# A nanobody against a Halorussus twin-arginine translocation signal domain-containing protein

How does a binder grip a surface made mostly of strands, where aromatic rings, polar groups and acidic side chains lie close together? Burying the rings can pay, but polar groups that lose their water need new partners. This site on a Halorussus twin-arginine translocation signal domain-containing protein poses that problem.

Target sequence: MSQKDSDVSRRTVLKKGAGAAAVAAGGLAATSGSASAVDYRYLRVQGKGSYHIQLYADDVEVTEYGVELQPVKSYDTTEGTLWDLEGKVDGEINSTPNDYAQFKVYGFDEFGPRTWDDGVEVFYAGDQVSE

Starting nanobody: EVQLQASGGGFVQPGGSLRLSCAASGATLSDYAQGWFRQAPGKEREFVSAIWVGTRVFHYYADSVKGRFTISRDNSKNTVYLQMNSLRAEDTATYYCAWMKMIFSSEDYDYWGQGTQVTVSS

Here is the predicted structure of the unmutated complex.
Amino acid sequence: MSQKDSDVSRRTVLKKGAGAAAVAAGGLAATSGSASAVDYRYLRVQGKGSYHIQLYADDVEVTEYGVELQPVKSYDTTEGTLWDLEGKVDGEINSTPNDYAQFKVYGFDEFGPRTWDDGVEVFYAGDQVSE
Amino acid sequence: EVQLQASGGGFVQPGGSLRLSCAASGATLSDYAQGWFRQAPGKEREFVSAIWVGTRVFHYYADSVKGRFTISRDNSKNTVYLQMNSLRAEDTATYYCAWMKMIFSSEDYDYWGQGTQVTVSS
């Protein structure tokens, strides 16, 4: 309870993530960090429902927001940076709405805790992720 | 129903050690992160430590306890431990264990144990 209220490490990384998403859209390419960011893979969340995914990585950039995306949070820990991704997607399987979420994940290490509604599918680097 | 039993508290001199245990019944540890929180009289409950076991083990510590406390898990006993070394007066508190769906999430600790008292005094 109180741990969540106190923000163990870095709420300012939310600004970095949001700022990095804006910078990544316009400036991530070759100049601001592209050399260090060449090793990224896509995390894709699709279907219909809510999701909450924690994972360890060097950086995460939002490329598709889905229906709803909570501010991206990260925490510095003894084992690396833990990223917290929480949102909602609403795409019909047989349609082409842009209601999926997608993230570039740089320096992926491992998934942490994760859960989603039954109608949601999650893929990392093209491979389906289980809860 | 999942039940958590925290134990191992007591009275100890500054610089001493205690080992807290949190035994769970009614479910296995594998689906949750486990953590320890503490609350001193007149203060808010605060995070102490957490452990998550994915393909490897991840450990989390509040800055105030890093290097002195060690969290561990024994799946065969369905039990989480907090080894507390180099104890200080400010570590005096009631210690609670909890199971967490998300590490550092504001939403949910699914289960709370009863607290165990730790008192550090000369």

Every structure and outcome here comes from computation, and none from measurement. Numbering is sequential along each chain, with no antibody scheme. Each round mutates the current lead, initially the starting nanobody.

## CDR2 at the target's Tyr56

Q: Can I order F58L with Y109F without worrying about losing binding?

A: No, predicted binding drops sharply. The binder's Phe58 in CDR2 rests against the target's Tyr56, Glu79 and Glu110, while its Tyr109 in CDR3 has no steady partner. The variant cannot be placed reliably, and this round cannot separate the two mutations.

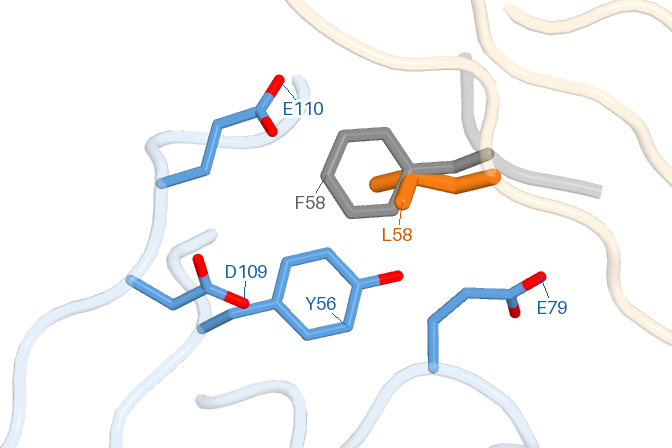
F58L near the target's Tyr56, Glu79 and Glu110, with the old side chain gray, the new one orange and target residues blue. Throughout, dashed lines are the polar contacts of just the one model drawn; only those that persist from model to model count as bonds in the text.

## CDR3 at the target's His52 and Gln54

Q: True or false: M102G would outperform the current lead in binding.

A: False, it is predicted to underperform. The binder's Met102 lies against the target's His52, Gln54, Pro113 and Arg114. Glycine leaves no convincing pose, probably because it vacates that space and loosens the loop.

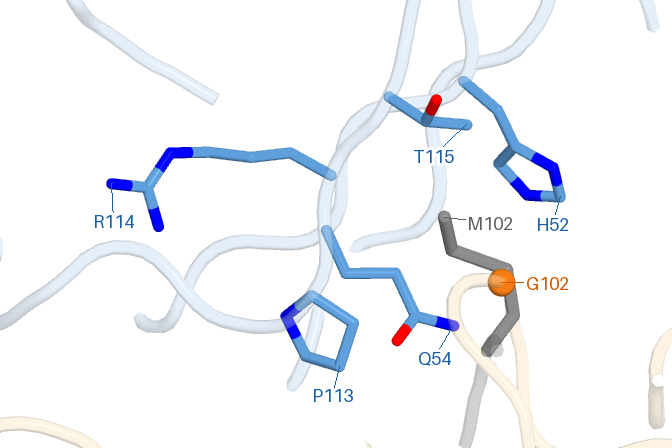
M102G beside the target's His52, Gln54, Pro113 and Arg114.

Q: Which better describes M102H: a stronger binder than the current lead, or a weaker one?

A: A stronger one in the model, so it becomes the lead. Where methionine only packed, histidine hydrogen-bonds to the target's His52 (backbone and side chain) and Thr115, while touching both and Gln54. A polar ring seems to suit these polar neighbours. The pose shifts too: the binder's Arg56 bonds to the target's Glu79 backbone, and its Lys101 reaches Thr115.

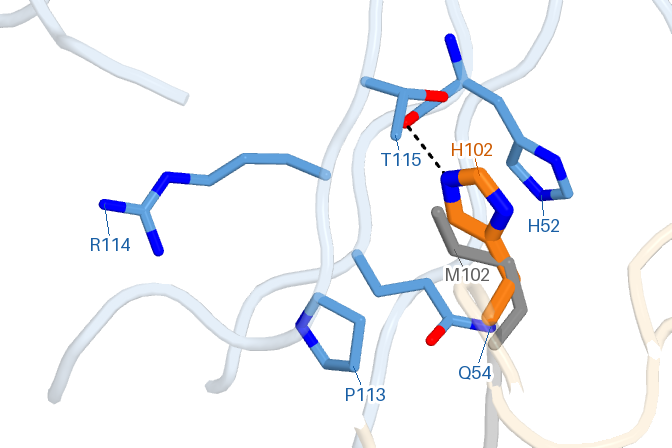
M102H among the target's His52, Gln54 and Thr115.

Q: Can I order I103P and expect binding to hold?

A: No, a large drop is predicted. The binder's Ile103 makes a backbone hydrogen bond to the target's Gln54 and nestles against Leu82 and Pro113. Proline only grazes Gln54 and Pro113, and the binder's His102 loses hold of Thr115. Proline's missing amide hydrogen and rigid ring plausibly explain the damage.

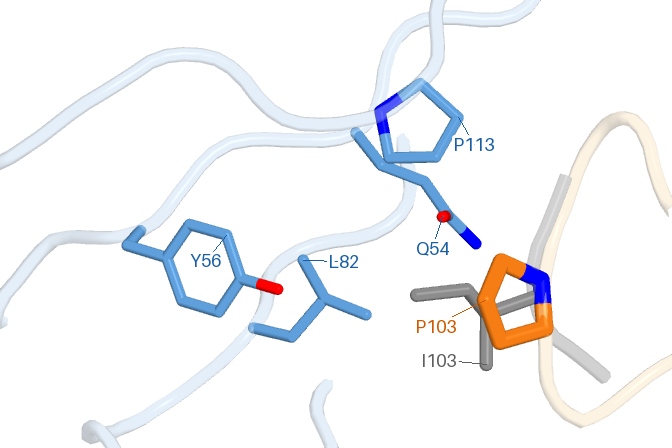
I103P near the target's Gln54, Leu82 and Pro113.

## CDR2 at the acidic patch

Q: True or false: R56L would bind better than the current lead.

A: False, it is expected to bind far worse. The binder's Arg56 forms a salt bridge with the target's Asp109 and a hydrogen bond to the Glu79 backbone. Leucine's side chain can make neither, and the model finds no dependable pose.

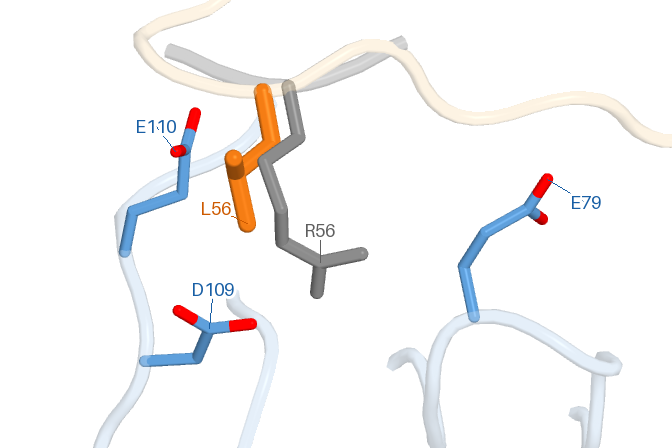
R56L beside the target's Glu79, Asp109 and Glu110.

Q: Is R56K a stronger binder than the current lead, or a weaker one?

A: Neither; predicted binding is about equal, and the lead keeps arginine. In a shifted pose, lysine preserves the salt bridge to the target's Asp109 and trades the Glu79 bond for a backbone hydrogen bond to Glu110. Taken with leucine, this suggests that positive charge is what counts.

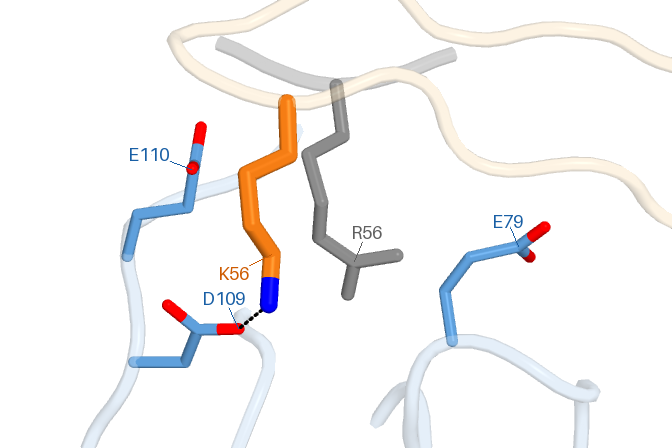
R56K beside the target's Glu79, Asp109 and Glu110.

## Rings across both loops

Q: Can I order F58L with F104L without risking binding?

A: No, binding is predicted to fall steeply. The binder loses Phe58's ring beside the target's Tyr56, Glu79 and Glu110, and Phe104's ring in CDR3 beside Tyr75 and Leu82. No trustworthy pose emerges, and neither mutation can be blamed individually from this pair.

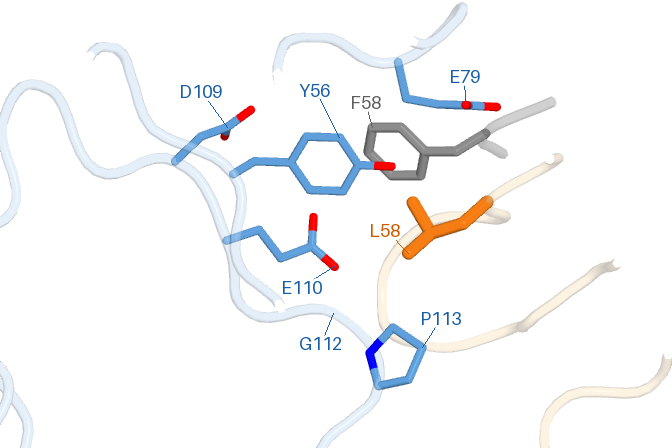
F58L near the target's Tyr56, Glu79 and Glu110.

Q: True or false: H102W would outperform the current lead.

A: False, its modelled binding is weaker. Tryptophan covers the target's His52, Gln54, Pro113, Arg114 and Thr115 but makes none of histidine's hydrogen bonds. The pose moves, bringing the binder's Arg56 into a salt bridge with Glu79 and its Phe104 against Thr77. Broader contact apparently cannot replace well-placed polar bonds.

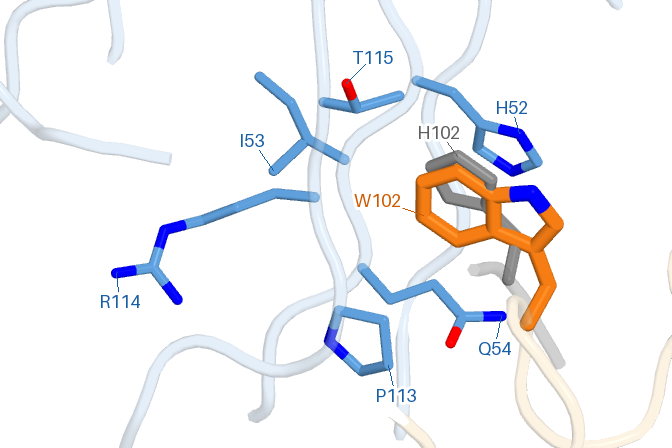
H102W among the target's His52, Gln54, Pro113, Arg114 and Thr115.

Q: Which describes F58L alone: stronger than the current lead, or weaker?

A: Much weaker, by prediction, again without a reliable pose. Branched leucine probably cannot match phenylalanine's flat face against the target's Tyr56, Glu79 and Glu110. This mutation could account for both earlier double-mutant losses, leaving the effects of Y109F and F104L unknown.

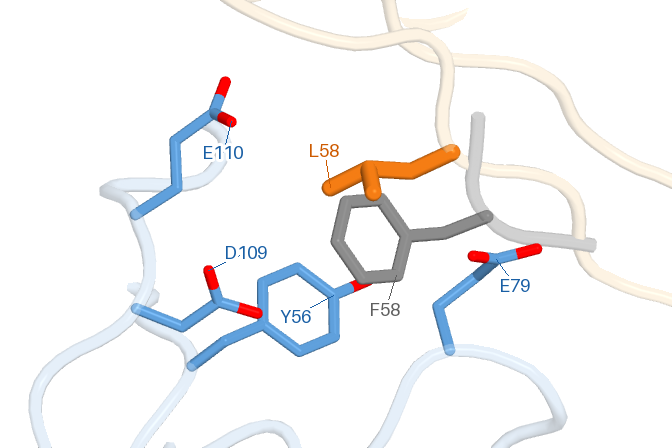
F58L beside the target's Tyr56, Glu79 and Glu110.

## CDR3 and the target's Tyr75

Q: Can I order D110N without worrying about losing binding?

A: Yes, predicted binding improves, and this becomes the lead, alongside M102H. Neither aspartate nor asparagine at binder position 110 touches the target steadily, so contacts do not explain the gain. Shedding negative charge near an acidic target may help.

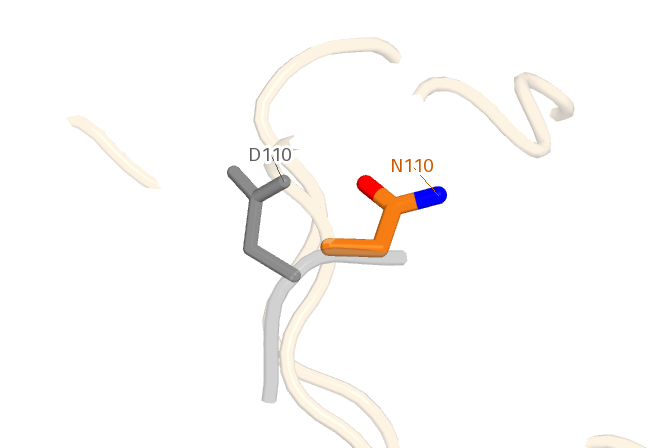
D110N, with no target residue close enough to be drawn.

Q: True or false: F104E would bind better than the current lead.

A: False, it is predicted to bind worse. Glutamate still touches the target's Tyr75, but is presumably a poorer partner than phenylalanine for that ring. Elsewhere, the binder's Trp52 and His59 gain hydrogen bonds to the target's Phe111 and Thr78, respectively. Its Arg56 loses the Glu79 bond, and framework residue Tyr60 releases the target's Tyr56.

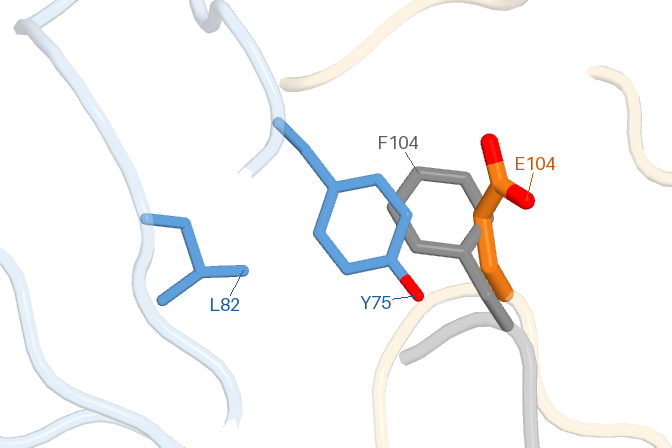
F104E near the target's Tyr75 and Leu82.

Q: Is F104R stronger than the current lead, or weaker?

A: Weaker, according to the model. Arginine also keeps contact with the target's Tyr75. Since either charge loses ground, the spot seems to prefer an uncharged, hydrophobic partner.

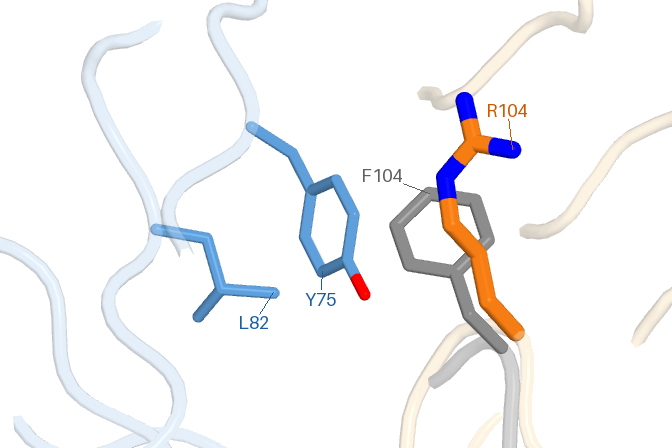
F104R near the target's Tyr75 and Leu82.

## The strand from the target's Phe111 to Thr115

Q: Can I order W52S and expect binding to hold?

A: No, the predicted loss is large. The binder's Trp52 in CDR2 spreads over the target's Tyr56, Gly112 and Pro113. Serine is probably too small and polar to cover them, and the variant has no credible pose.

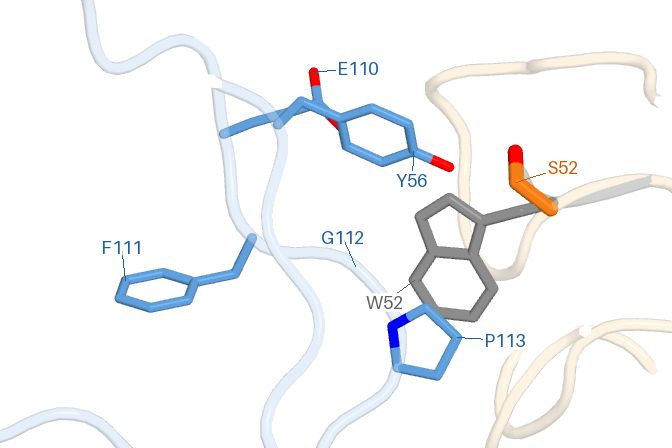
W52S laid onto the earlier design's pose, near the target's Tyr56, Gly112 and Pro113.

Q: True or false: K101N with Y109D would outperform the current lead.

A: True, by a wide predicted margin, and both join the lead. The binder's Asn101 touches the target's Thr115 as lysine did, while its Asp109 brushes the target's His52, where tyrosine had no steady contact. The binder's Trp52 gains a hydrogen bond to the Phe111 backbone, and its Glu107 no longer sits near the target's like-charged Glu86. These adjustments may help, but neither mutation can claim the credit alone. The pair adds negative charge, so net charge is no simple guide.

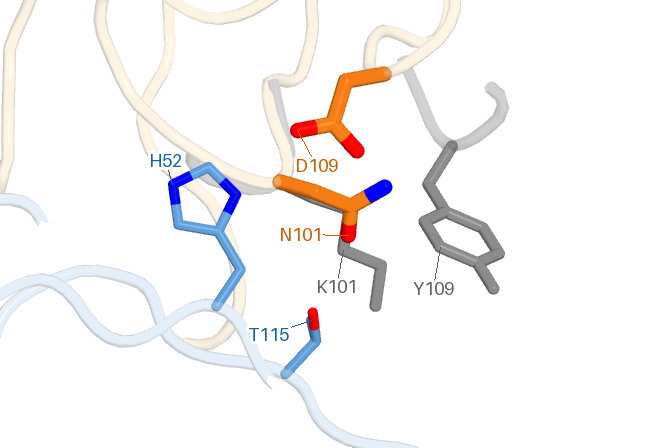
K101N and Y109D near the target's His52 and Thr115.

## CDR3 between the target's His52 and Tyr75

Q: Which describes H102F: stronger than the current lead, or weaker?

A: Far weaker in the prediction. Phenylalanine contacts the same target residues as tryptophan did and likewise forfeits the hydrogen bonds to His52 and Thr115. The pose shifts: the binder's Thr55 gains a hydrogen bond to Glu110 and its Arg56 a salt bridge to Glu79, but bonds from Arg56 to Glu110 and His59 to Glu79 disappear. Histidine's nitrogens appear to matter more than aromaticity.

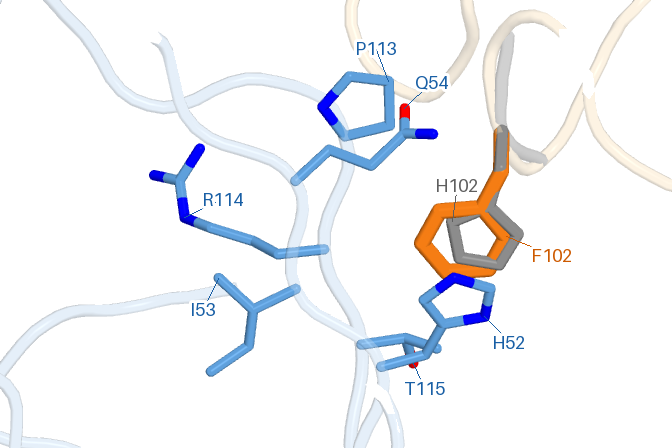
H102F near the target's His52, Gln54 and Thr115, with the old binder laid onto the new pose.

Q: Can I order F104D without risking binding?

A: No, predicted binding falls a long way. Aspartate gives up phenylalanine's contact with the target's Tyr75 and sits near Asp84, which likely repels it. In the shifted pose, the binder's His59 bonds to Thr78 and its Tyr60 meets Tyr75, but hydrogen bonds from its Arg56 to Glu79 and Tyr60 to Tyr56 are lost.

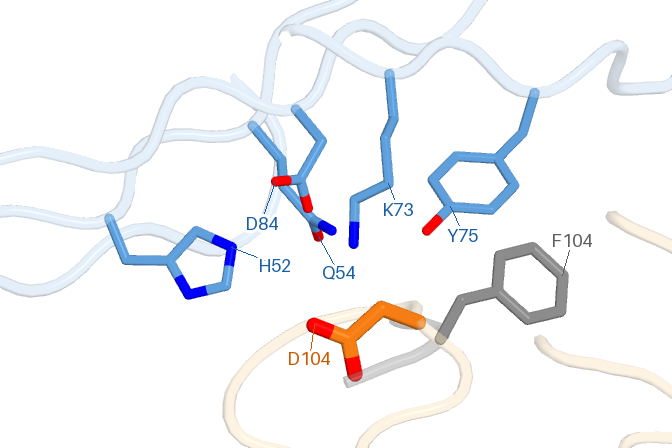
F104D near the target's Tyr75 and Asp84.

## The whole interface

The best design carries K101N, M102H, Y109D and D110N. It is predicted to bind far better than the start, with a confidently modelled interface.

Final nanobody: EVQLQASGGGFVQPGGSLRLSCAASGATLSDYAQGWFRQAPGKEREFVSAIWVGTRVFHYYADSVKGRFTISRDNSKNTVYLQMNSLRAEDTATYYCAWMNHIFSSEDDNYWGQGTQVTVSS

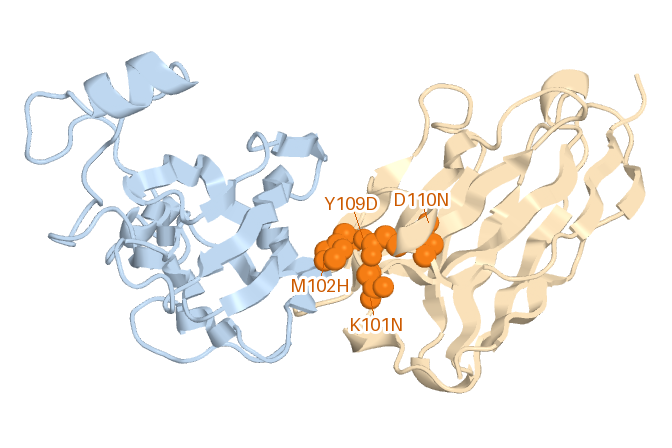
The final complex, with the target pale blue, the binder pale orange and side chains that differ from the start as orange spheres.

In CDR2, the predictions favor aromatic rings at binder positions 52 and 58, covering the target's Tyr56 and its neighbours, and arginine or lysine at 56, facing the target's Asp109. In CDR3, they favor histidine at 102 for hydrogen bonds to the target's His52 and Thr115, isoleucine at 103 with its backbone bond to Gln54, and phenylalanine at 104 against Tyr75. They also favor asparagine at 110 and, as a pair, asparagine at 101 with aspartate at 109.

They argue against shrinking the rings at 52 and 58, removing the charge at 56, glycine or large hydrophobic rings at 102, proline at 103, and charge at 104, especially aspartate.